The target is peptidyl-tRNA hydrolase from Zoopagomycota.

Target sequence: MSSSQFSLNQLILAGILGLGTGLVLSKLRISSLLAKCQATKPTPKLKFDPSEEEFKLVLVIRTDLGMTKGKVAAQCSHATLACYKDSMENNEEVLEEWEYNGQPKITLKCDSEEEMVKLQAKARSLGLCAHSIKDAGRTQIPAGSRTVLGVGPGPVSMVNSVTGHLKLY

Starting minibinder sequence: QNFKPDSGYDDMYEITAESKSGKKHKFRLIIMDDGSHYFVYIPSPNSIFEEIKSLEEFLDKMEKILEEN

Here is the predicted structure of the unmutated complex.
Amino acid sequence: MSSSQFSLNQLILAGILGLGTGLVLSKLRISSLLAKCQATKPTPKLKFDPSEEEFKLVLVIRTDLGMTKGKVAAQCSHATLACYKDSMENNEEVLEEWEYNGQPKITLKCDSEEEMVKLQAKARSLGLCAHSIKDAGRTQIPAGSRTVLGVGPGPVSMVNSVTGHLKLY
Amino acid sequence: QNFKPDSGYDDMYEITAESKSGKKHKFRLIIMDDGSHYFVYIPSPNSIFEEIKSLEEFLDKMEKILEEN
């Protein structure tokens, strides 16, 4: 069922943990598919057109949570650092260009947990760096709430394809 | 705040598969920490991004694309 030799083994294990009841049929079917497939756990690398030389970081803020201005600032700072650290490990060229040009940042808003989860998944589907910050629940908002999502830094066109429909904060 | 803020996470897997016609196709599975799953089919310009309920649904969608292309 699982093997440490293939990244697809982790995919199978995640599915099996979620599916219980379909295990026997899925196992046989997965075996047939594995003969035709290669699977990896990708290291995020952005591919960009040289004509898209501009980069930005977007911070999406949950306005439905009623955070104070100081809380918003702190959560945005956490999201920025998380995206910076990830980019340093996985997207250093993009990080250097973004920093050289003044680390441009845009703050946007959304009003639901579900939308923020989907935004993060969409960014990741394109290979963008994306990190959401959860609150510990010591204030007036529920524990584990996603408060701010950082997307990028990345090419403006790619970041816009995820967040361009959102209104400014 | 007395506590370090937690980060939300995701896991992502990329699958490259060859159809009967010999074309290579790329798919991604994304699993969010709330248990939601997303199917991604990558060729531009008509990439697909859809929420799914299970690995079995992922395999169904992948097989359908491979059979049709």
């Amino acid at each position: 069922m699982s093997s440490s030799q293939f990244s697809l083994n982790q995919l199978i294990l995640a599915g099996i943990l979620g599916l219980g009841t379909g295990l026997v049929l899925s196992k046989l079917r997965i075996s047939s598919l594995l003969a035709k497939c290669q699977a990896t756990k990708p290291t995020p690398k952005l591919k960009f057109d040289p004509s898209e030389e501009e980069f930005k970081l977007v911070l999406v803020i949950r306005t439905d949570l009623g955070m104070t201005k100081g809380k918003v600032a702190a959560q945005c700072s956490h999201a920025t650092l998380a995206c910076y650290k990830d980019s340093m490990e996985n997207n250093e060229e993009v990080l250097e260009e973004w920093e050289y040009n003044g680390q441009p940042k845009i703050t946007l808003k959304c009003d639901s947990e579900e939308e923020m989860v989907k935004l993060q998944a969409k960014a990741r589907s394109l290979g963008l760096c994306a990190h959401s910050i959860k609150d510990a629940g010591r204030t007036q908002i529920p524990a584990g709430s996603r408060t701010v999502l950082g997307v990028g830094p990345g090419p403006v066109s790619m970041v816009n394809s995820v967040t361009g429909h959102l209104k400014l904060y | 705040q007395n506590f370090k803020p937690d980060s939300g996470y995701d896991d992502m897997y990329e699958i490259t598969a060859e159809s009967k016609s010999g074309k290579k196709h790329k798919f991604r599975l994304i699993i969010m920490d709330d248990g939601s799953h997303y199917f991604v089919y990558i060729p531009s310009p008509n990439s697909i991004f859809e929420e799914i309920k299970s690995l079995e649904e992922f395999l169904d969608k992948m097989e359908k694309i491979l059979e049709e292309n």

All structures and changes in binding described here are computed predictions, and none has been measured in an experiment.

The first variant makes the edits K24E and L55M in the starting binder, which serves as the reference. K24, on strand 2, has no lasting contact with the target, while L55, on the helix, rests against target L11. Predicted affinity is about the same, and neither edit is kept. E24 also finds no partner, and M55 only grazes target G15 and L19, suggesting that neither position matters much in this pose.

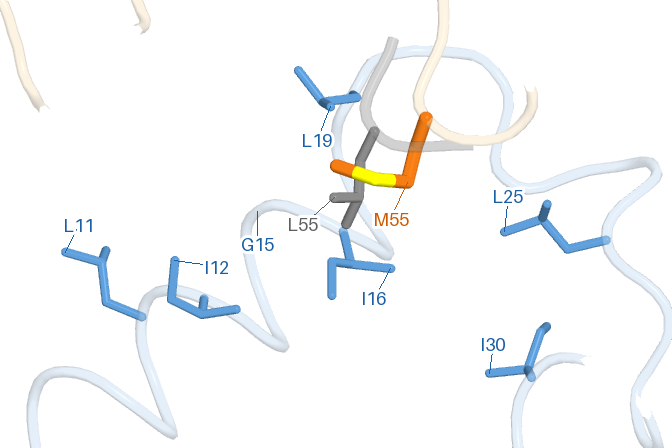
L55M near target L11, G15 and L19, with the old side chain in gray, the new one in orange and target residues in blue. The close-ups each come from a single predicted structure, whose polar contacts are dashed; only those that persist from model to model count as bonds in the text.

The next variant pairs E14K with S54G. E14, on strand 1, forms a backbone hydrogen bond with target T40 and lies against P42, whereas binder loop residue S54 has no steady partner. Computed binding goes down sharply, so the reference stands. The complex cannot be modeled reliably, leaving no contacts to explain the loss. Charge reversal near target K41 and a looser loop are both possible causes.

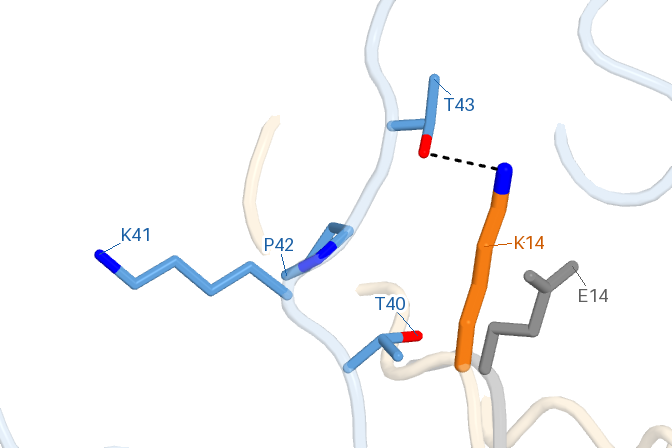
E14K beside target T40, K41 and P42.

Q1R and Y13M alter the binder's uncontacted first residue and a strand 1 tyrosine that leans on target K41. This variant is a poorer predicted binder and is set aside. R1 remains free, M13 touches target A39 instead, and binder M12 and I30 lose their packing against target R124. An aromatic ring may cover the lysine's hydrocarbon stem better than a flexible methionine does.

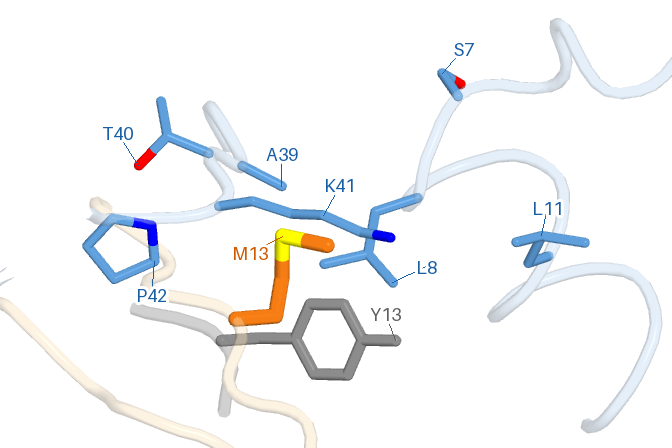
Y13M with target A39, T40 and K41.

P5V and F39Y come next. P5 sits in a loop against target H78 and I133, and F39, on strand 3, makes no consistent contact. Predicted affinity is higher, and this variant becomes the reference. In a shifted pose, V5 meets target A82, H131 and I133, while Y39 lies along a target helix at V117, K118 and A121. Binder H37 and Y41 also reach that helix, although binder G8 loses its backbone bond to target S132. Recruiting strand 3 plausibly explains the gain, but neither edit can be credited alone.

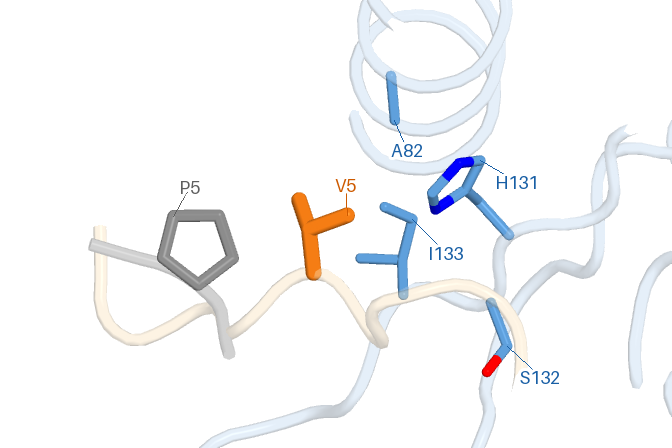
P5V near target A82, H131 and I133, with the old binder superimposed on the new pose.

Y41F is then combined with L55M. In the current pose, Y41 on strand 3 touches target S125 and L126, and L55 touches target L19. The variant is inferior by the score and is dropped. F41 keeps the tyrosine's partners, M55 moves to target I16 and G20, and binder D33 loses its salt bridge to target K134. That loss may outweigh a new backbone bond between binder E18 and target K36.

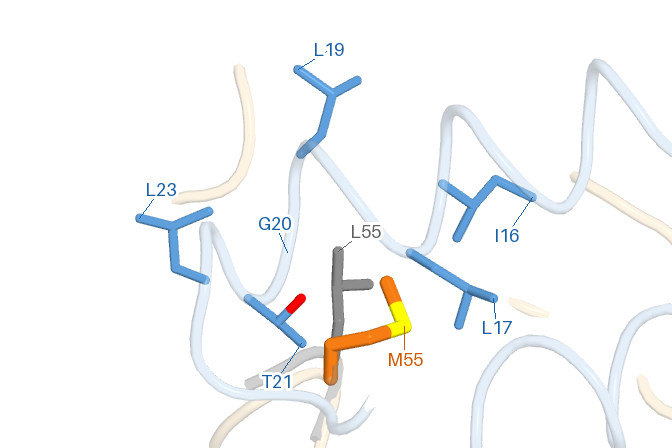
L55M among target I16, L19 and G20.

Another variant carries M32L and Y38W. M32, on strand 2, spans target V117, Q120 and A121, while Y38 has no stable contact. Predicted affinity is much lower, and both edits are discarded. L32 reaches only target A121, W38 gains nothing, and binder E51 ends up near the like-charged target E114. Branched leucine probably lacks methionine's reach, though the bulky tryptophan could also disturb the binder's sheet.

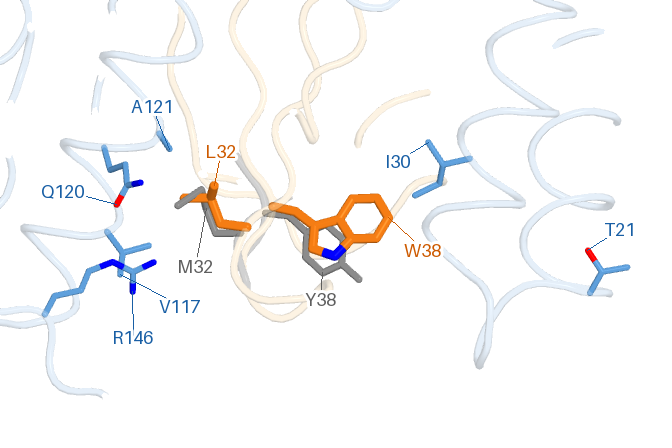
M32L and Y38W, shown with target V117, Q120 and A121.

Y13K and Y41F replace two tyrosines. Y13 now contacts target I12, I16 and K41, and Y41 lies on target S125 and L126. The result is a far poorer predicted binder, leaving the reference unchanged. F41 again holds its contacts, but K13 merely brushes target T40, and binder D11 loses its salt bridge to target K41. A likely reason is that lysine removes a hydrophobic surface and brings positive charge toward another lysine.

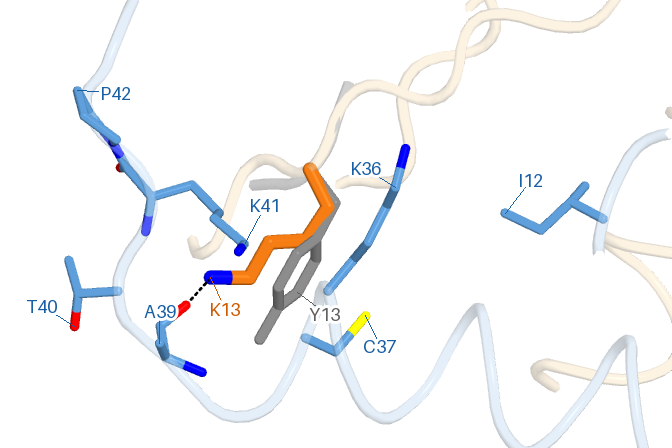
Y13K near target I12, T40 and K41.

The edits N2Q and F49Y follow. N2 bonds through its backbone to target A136, and F49, on strand 4, covers target K118, A121, K122 and S125. Computed binding goes down, and the pair is not retained. Q2 preserves the backbone bond, and Y49 adds hydrogen bonds to the backbone of target K118 and K122. However, Y49 leaves target S125, and binder V5, I30 and D33 each give up a partner. Accommodating the hydroxyl may cost more than its bonds return.

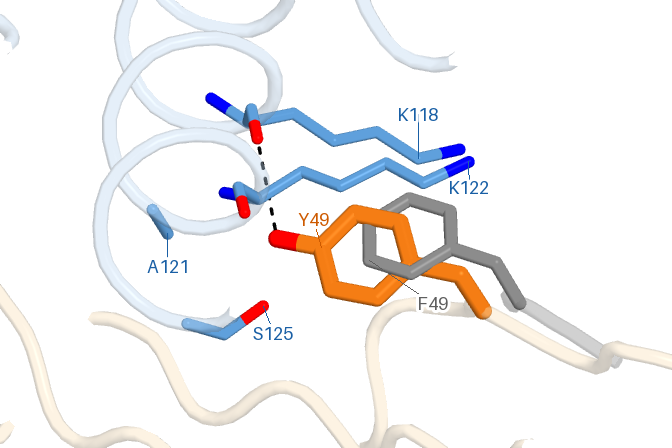
F49Y against target K118, A121, K122 and S125.

F49Y is also tested with I30L. Binder I30, on strand 2, shares target A121 and S125 with F49. Predicted affinity is lower, so the reference holds. The binder shifts, with L30 adding target R124, Y49 moving to target L126, and M32 leaving target V117 and Q120. Both variants containing Y49 suggest that this site prefers an unsubstituted ring, although neither isolates the edit.

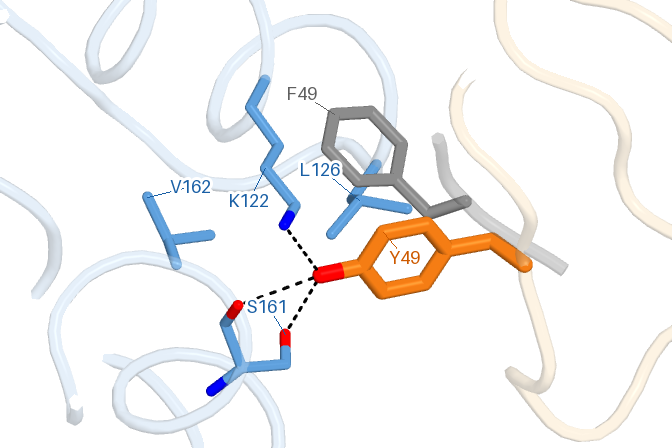
F49Y near target K122 and L126, with the old binder overlaid on the new pose.

I15V and Y39I both reduce side-chain size. I15, on strand 1, contacts target C37 and A39, and Y39 contacts target V117, K118 and A121. By the score this variant is far inferior, and it is rejected. V15 retains only target C37 and I39 only target A121, while binder Y41 and F49 withdraw from target S125. The smaller residues seem to leave two separate patches underfilled.

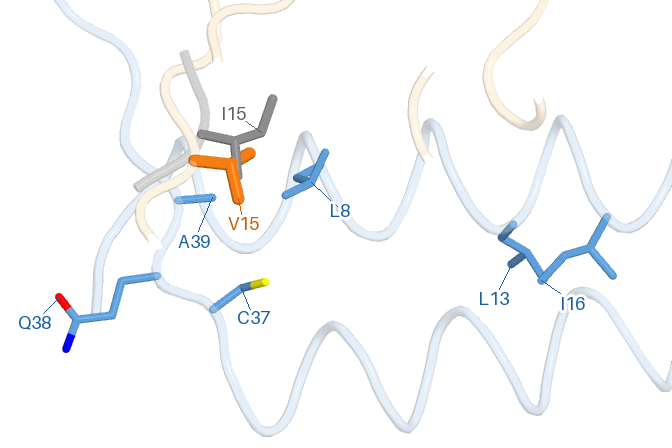
I15V beside target C37, Q38 and A39.

The next edits are V5Y and E18T. V5 sits against target A82, H131 and I133, and E18, on strand 1, just reaches target K36. Computed binding goes up, and both edits pass into a new reference. Y5 lies against target H78 and I133, T18 forms a backbone hydrogen bond with target K36, and binder G8 regains its bond to target S132. Threonine favors strand geometry and may extend the pairing, while the tyrosine may help seat the loop. Their contributions cannot be separated.

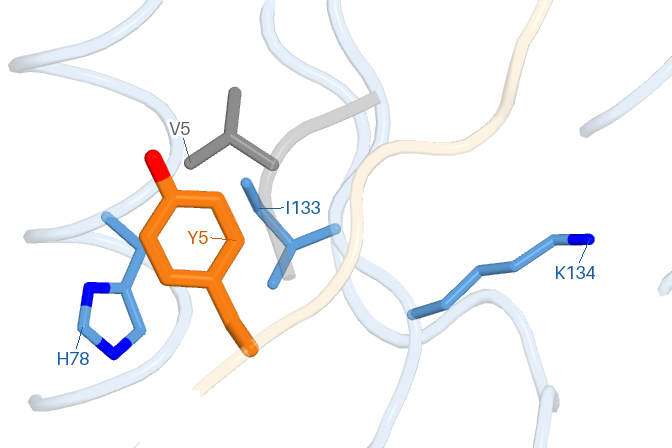
V5Y with target H78, I133 and K134, the old binder being superimposed on the new pose.

E51R and L55R introduce two arginines. E51, on strand 4, has no regular partner, and L55 touches target L19. This is a poorer predicted binder and goes no further. R51 does form a salt bridge with target E114, and R55 bonds to the backbone of target I16 while lying against L17, G18 and L23. The cost of placing a charge among these nonpolar residues may exceed the value of the new bonds.

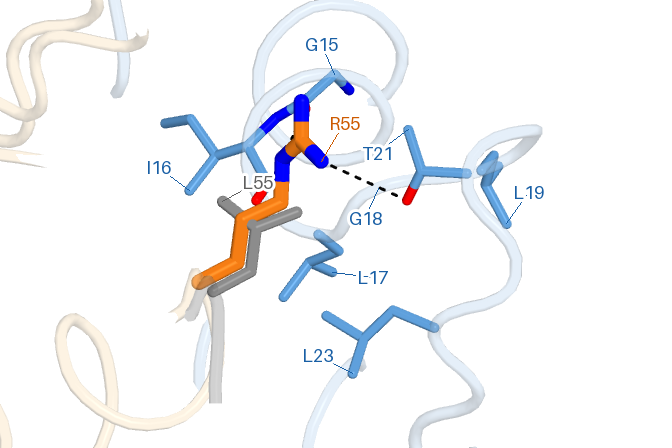
L55R among target I16, L17, G18 and L23.

F3Y and E56Y affect a loop residue that skims target H78 and a helix residue that contacts target L23. Computed binding is essentially unchanged, and the reference stays. Y3 makes a backbone-mediated hydrogen bond with target H78, and Y56 meets target I12 and I30. Meanwhile, binder Y13 leaves target I12, and binder D60 loses its salt bridge to target R29. The gains and losses appear to cancel.

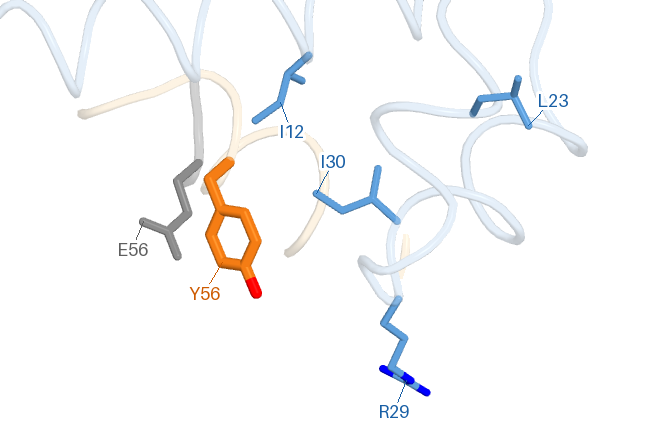
E56Y with target I12, L23, R29 and I30.

Y5F and G8M both fall in the binder's opening loop. Y5 rests on target H78 and I133, and the G8 backbone bonds to target Q120 and S132. Predicted affinity is lower, and neither edit is adopted. F5 moves to target A82, and M8 to target G127, L128 and C129. Binder D6 and D10 also lose hydrogen bonds to target K134 and Q120, respectively. A side chain at position 8 probably prevents the close approach that glycine allows.

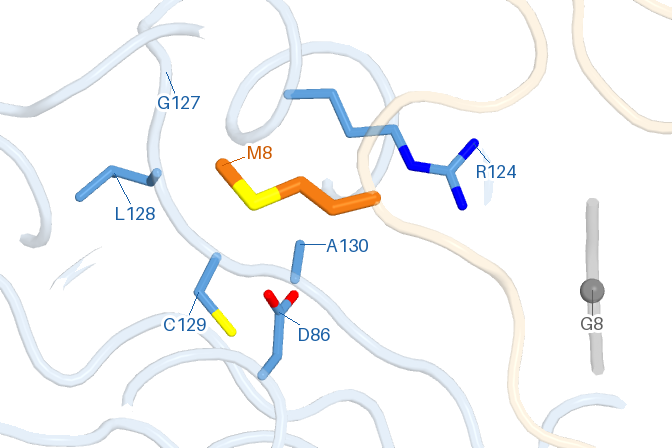
G8M near target G127, L128 and C129, with the old binder overlaid on the new pose.

I15W is paired with D33K. I15 fits against target C37 and A39, and loop residue D33 forms salt bridges with target K134 and R146. The variant is a much poorer predicted binder and is abandoned. No dependable pose emerges, so the explanation rests on chemistry alone: lysine would face two positive charges, and tryptophan may crowd the paired strands.

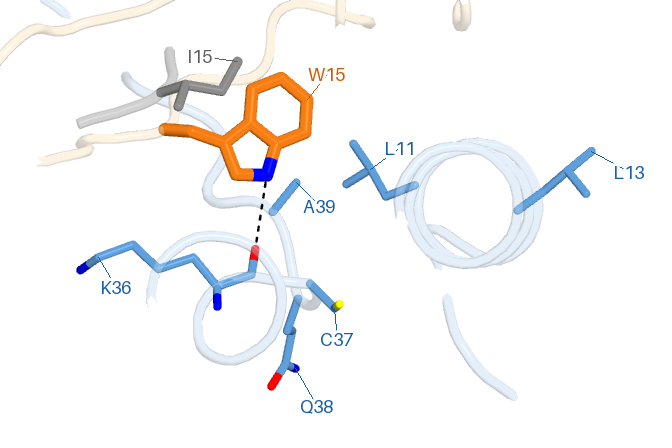
I15W beside target C37, Q38 and A39.

Y5A and Y39F change the tyrosine on target H78 and I133 and the one on target V117, K118 and A121. Computed binding goes down steeply, and the reference keeps both tyrosines. A5 scarcely reaches target I133, and F39 loses steady contact as binder Y38 takes over target K118 and A121. This resembles the starting arrangement, hinting that the Y39 hydroxyl helps position strand 3, although the missing ring at position 5 may matter as much.

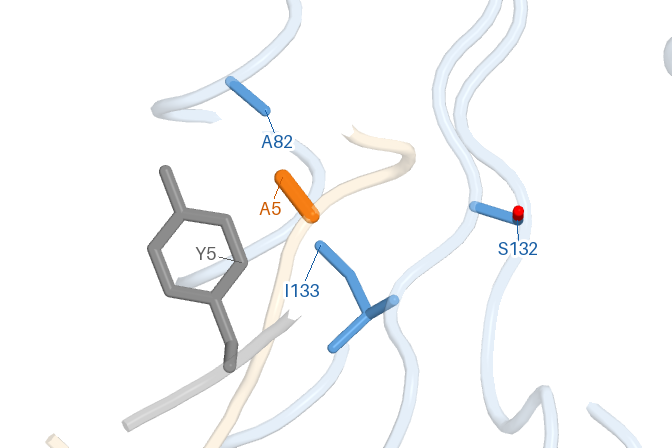
Y5A near target A82, S132 and I133, with the old binder superimposed on the new pose.

D11S and I30S put serine in strands 1 and 2. D11 forms a salt bridge with target K41, and binder I30 lies against target A121 and S125. The variant is markedly inferior by the score and is not kept. S11 has no lasting partner, and S30 only grazes target A121. The pose shifts, breaking the hydrogen bonds of binder D6 and G8 as other loop contacts form. Serine seems unable to stand in for either the charge or the hydrophobic bulk.

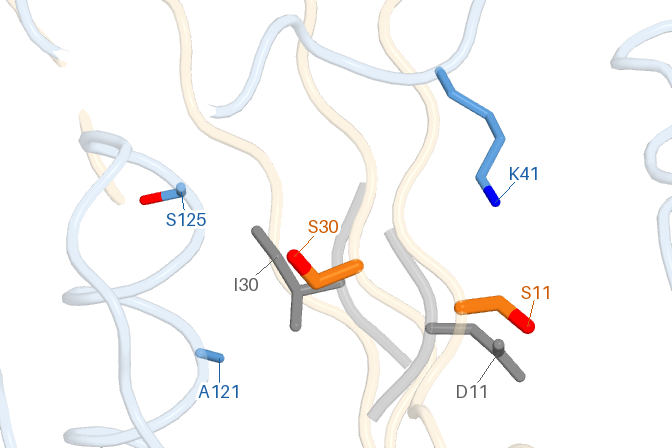
I30S and D11S, shown with target K41, A121 and S125.

The best design overall is the reference established by V5Y and E18T. It differs from the start by P5Y, E18T and F39Y, and it is a far better predicted binder, with a confidently modeled interface.

Final sequence: QNFKYDSGYDDMYEITATSKSGKKHKFRLIIMDDGSHYYVYIPSPNSIFEEIKSLEEFLDKMEKILEEN

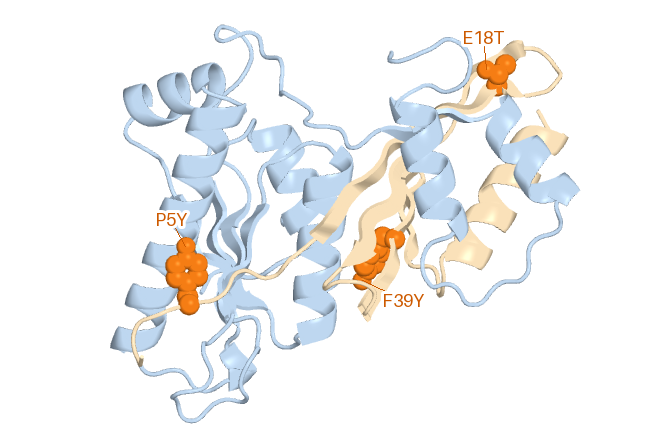
The final complex, with the target in pale blue, the binder in pale orange and side chains that differ from the start as orange spheres.

For this target, the predictions favor backbone pairing in two places. Binder E14, T16 and T18 pair with target T40, Q38 and K36, flanked by an aromatic residue at binder position 13 and isoleucine at 15. Binder D6 and G8 pair with target K134 and S132, an arrangement that appears best served by glycine at 8 and tyrosine at 5.

They also favor broad hydrophobic cover of the target helix from V117 to L126, supplied by binder I30, M32, Y39, Y41 and F49. Acidic residues complete the interface: binder D10 meets target R124, D11 meets target K41, D33 meets target K134 and R146, and D60 and E63 meet target R29. Binder position 55 faces nonpolar residues and seems best left uncharged.

Because the edits come in pairs, the cautions about individual positions are inferences. The predictions argue against shrinking binder positions 5, 15, 30 or 39, enlarging 8 or 15, exchanging methionine for leucine at 32, and placing lysine at 13, 14 or 33. They prefer tyrosine at 39 and 41 but phenylalanine at 49, and they give little reward for a new hydrogen bond that comes at the expense of existing packing.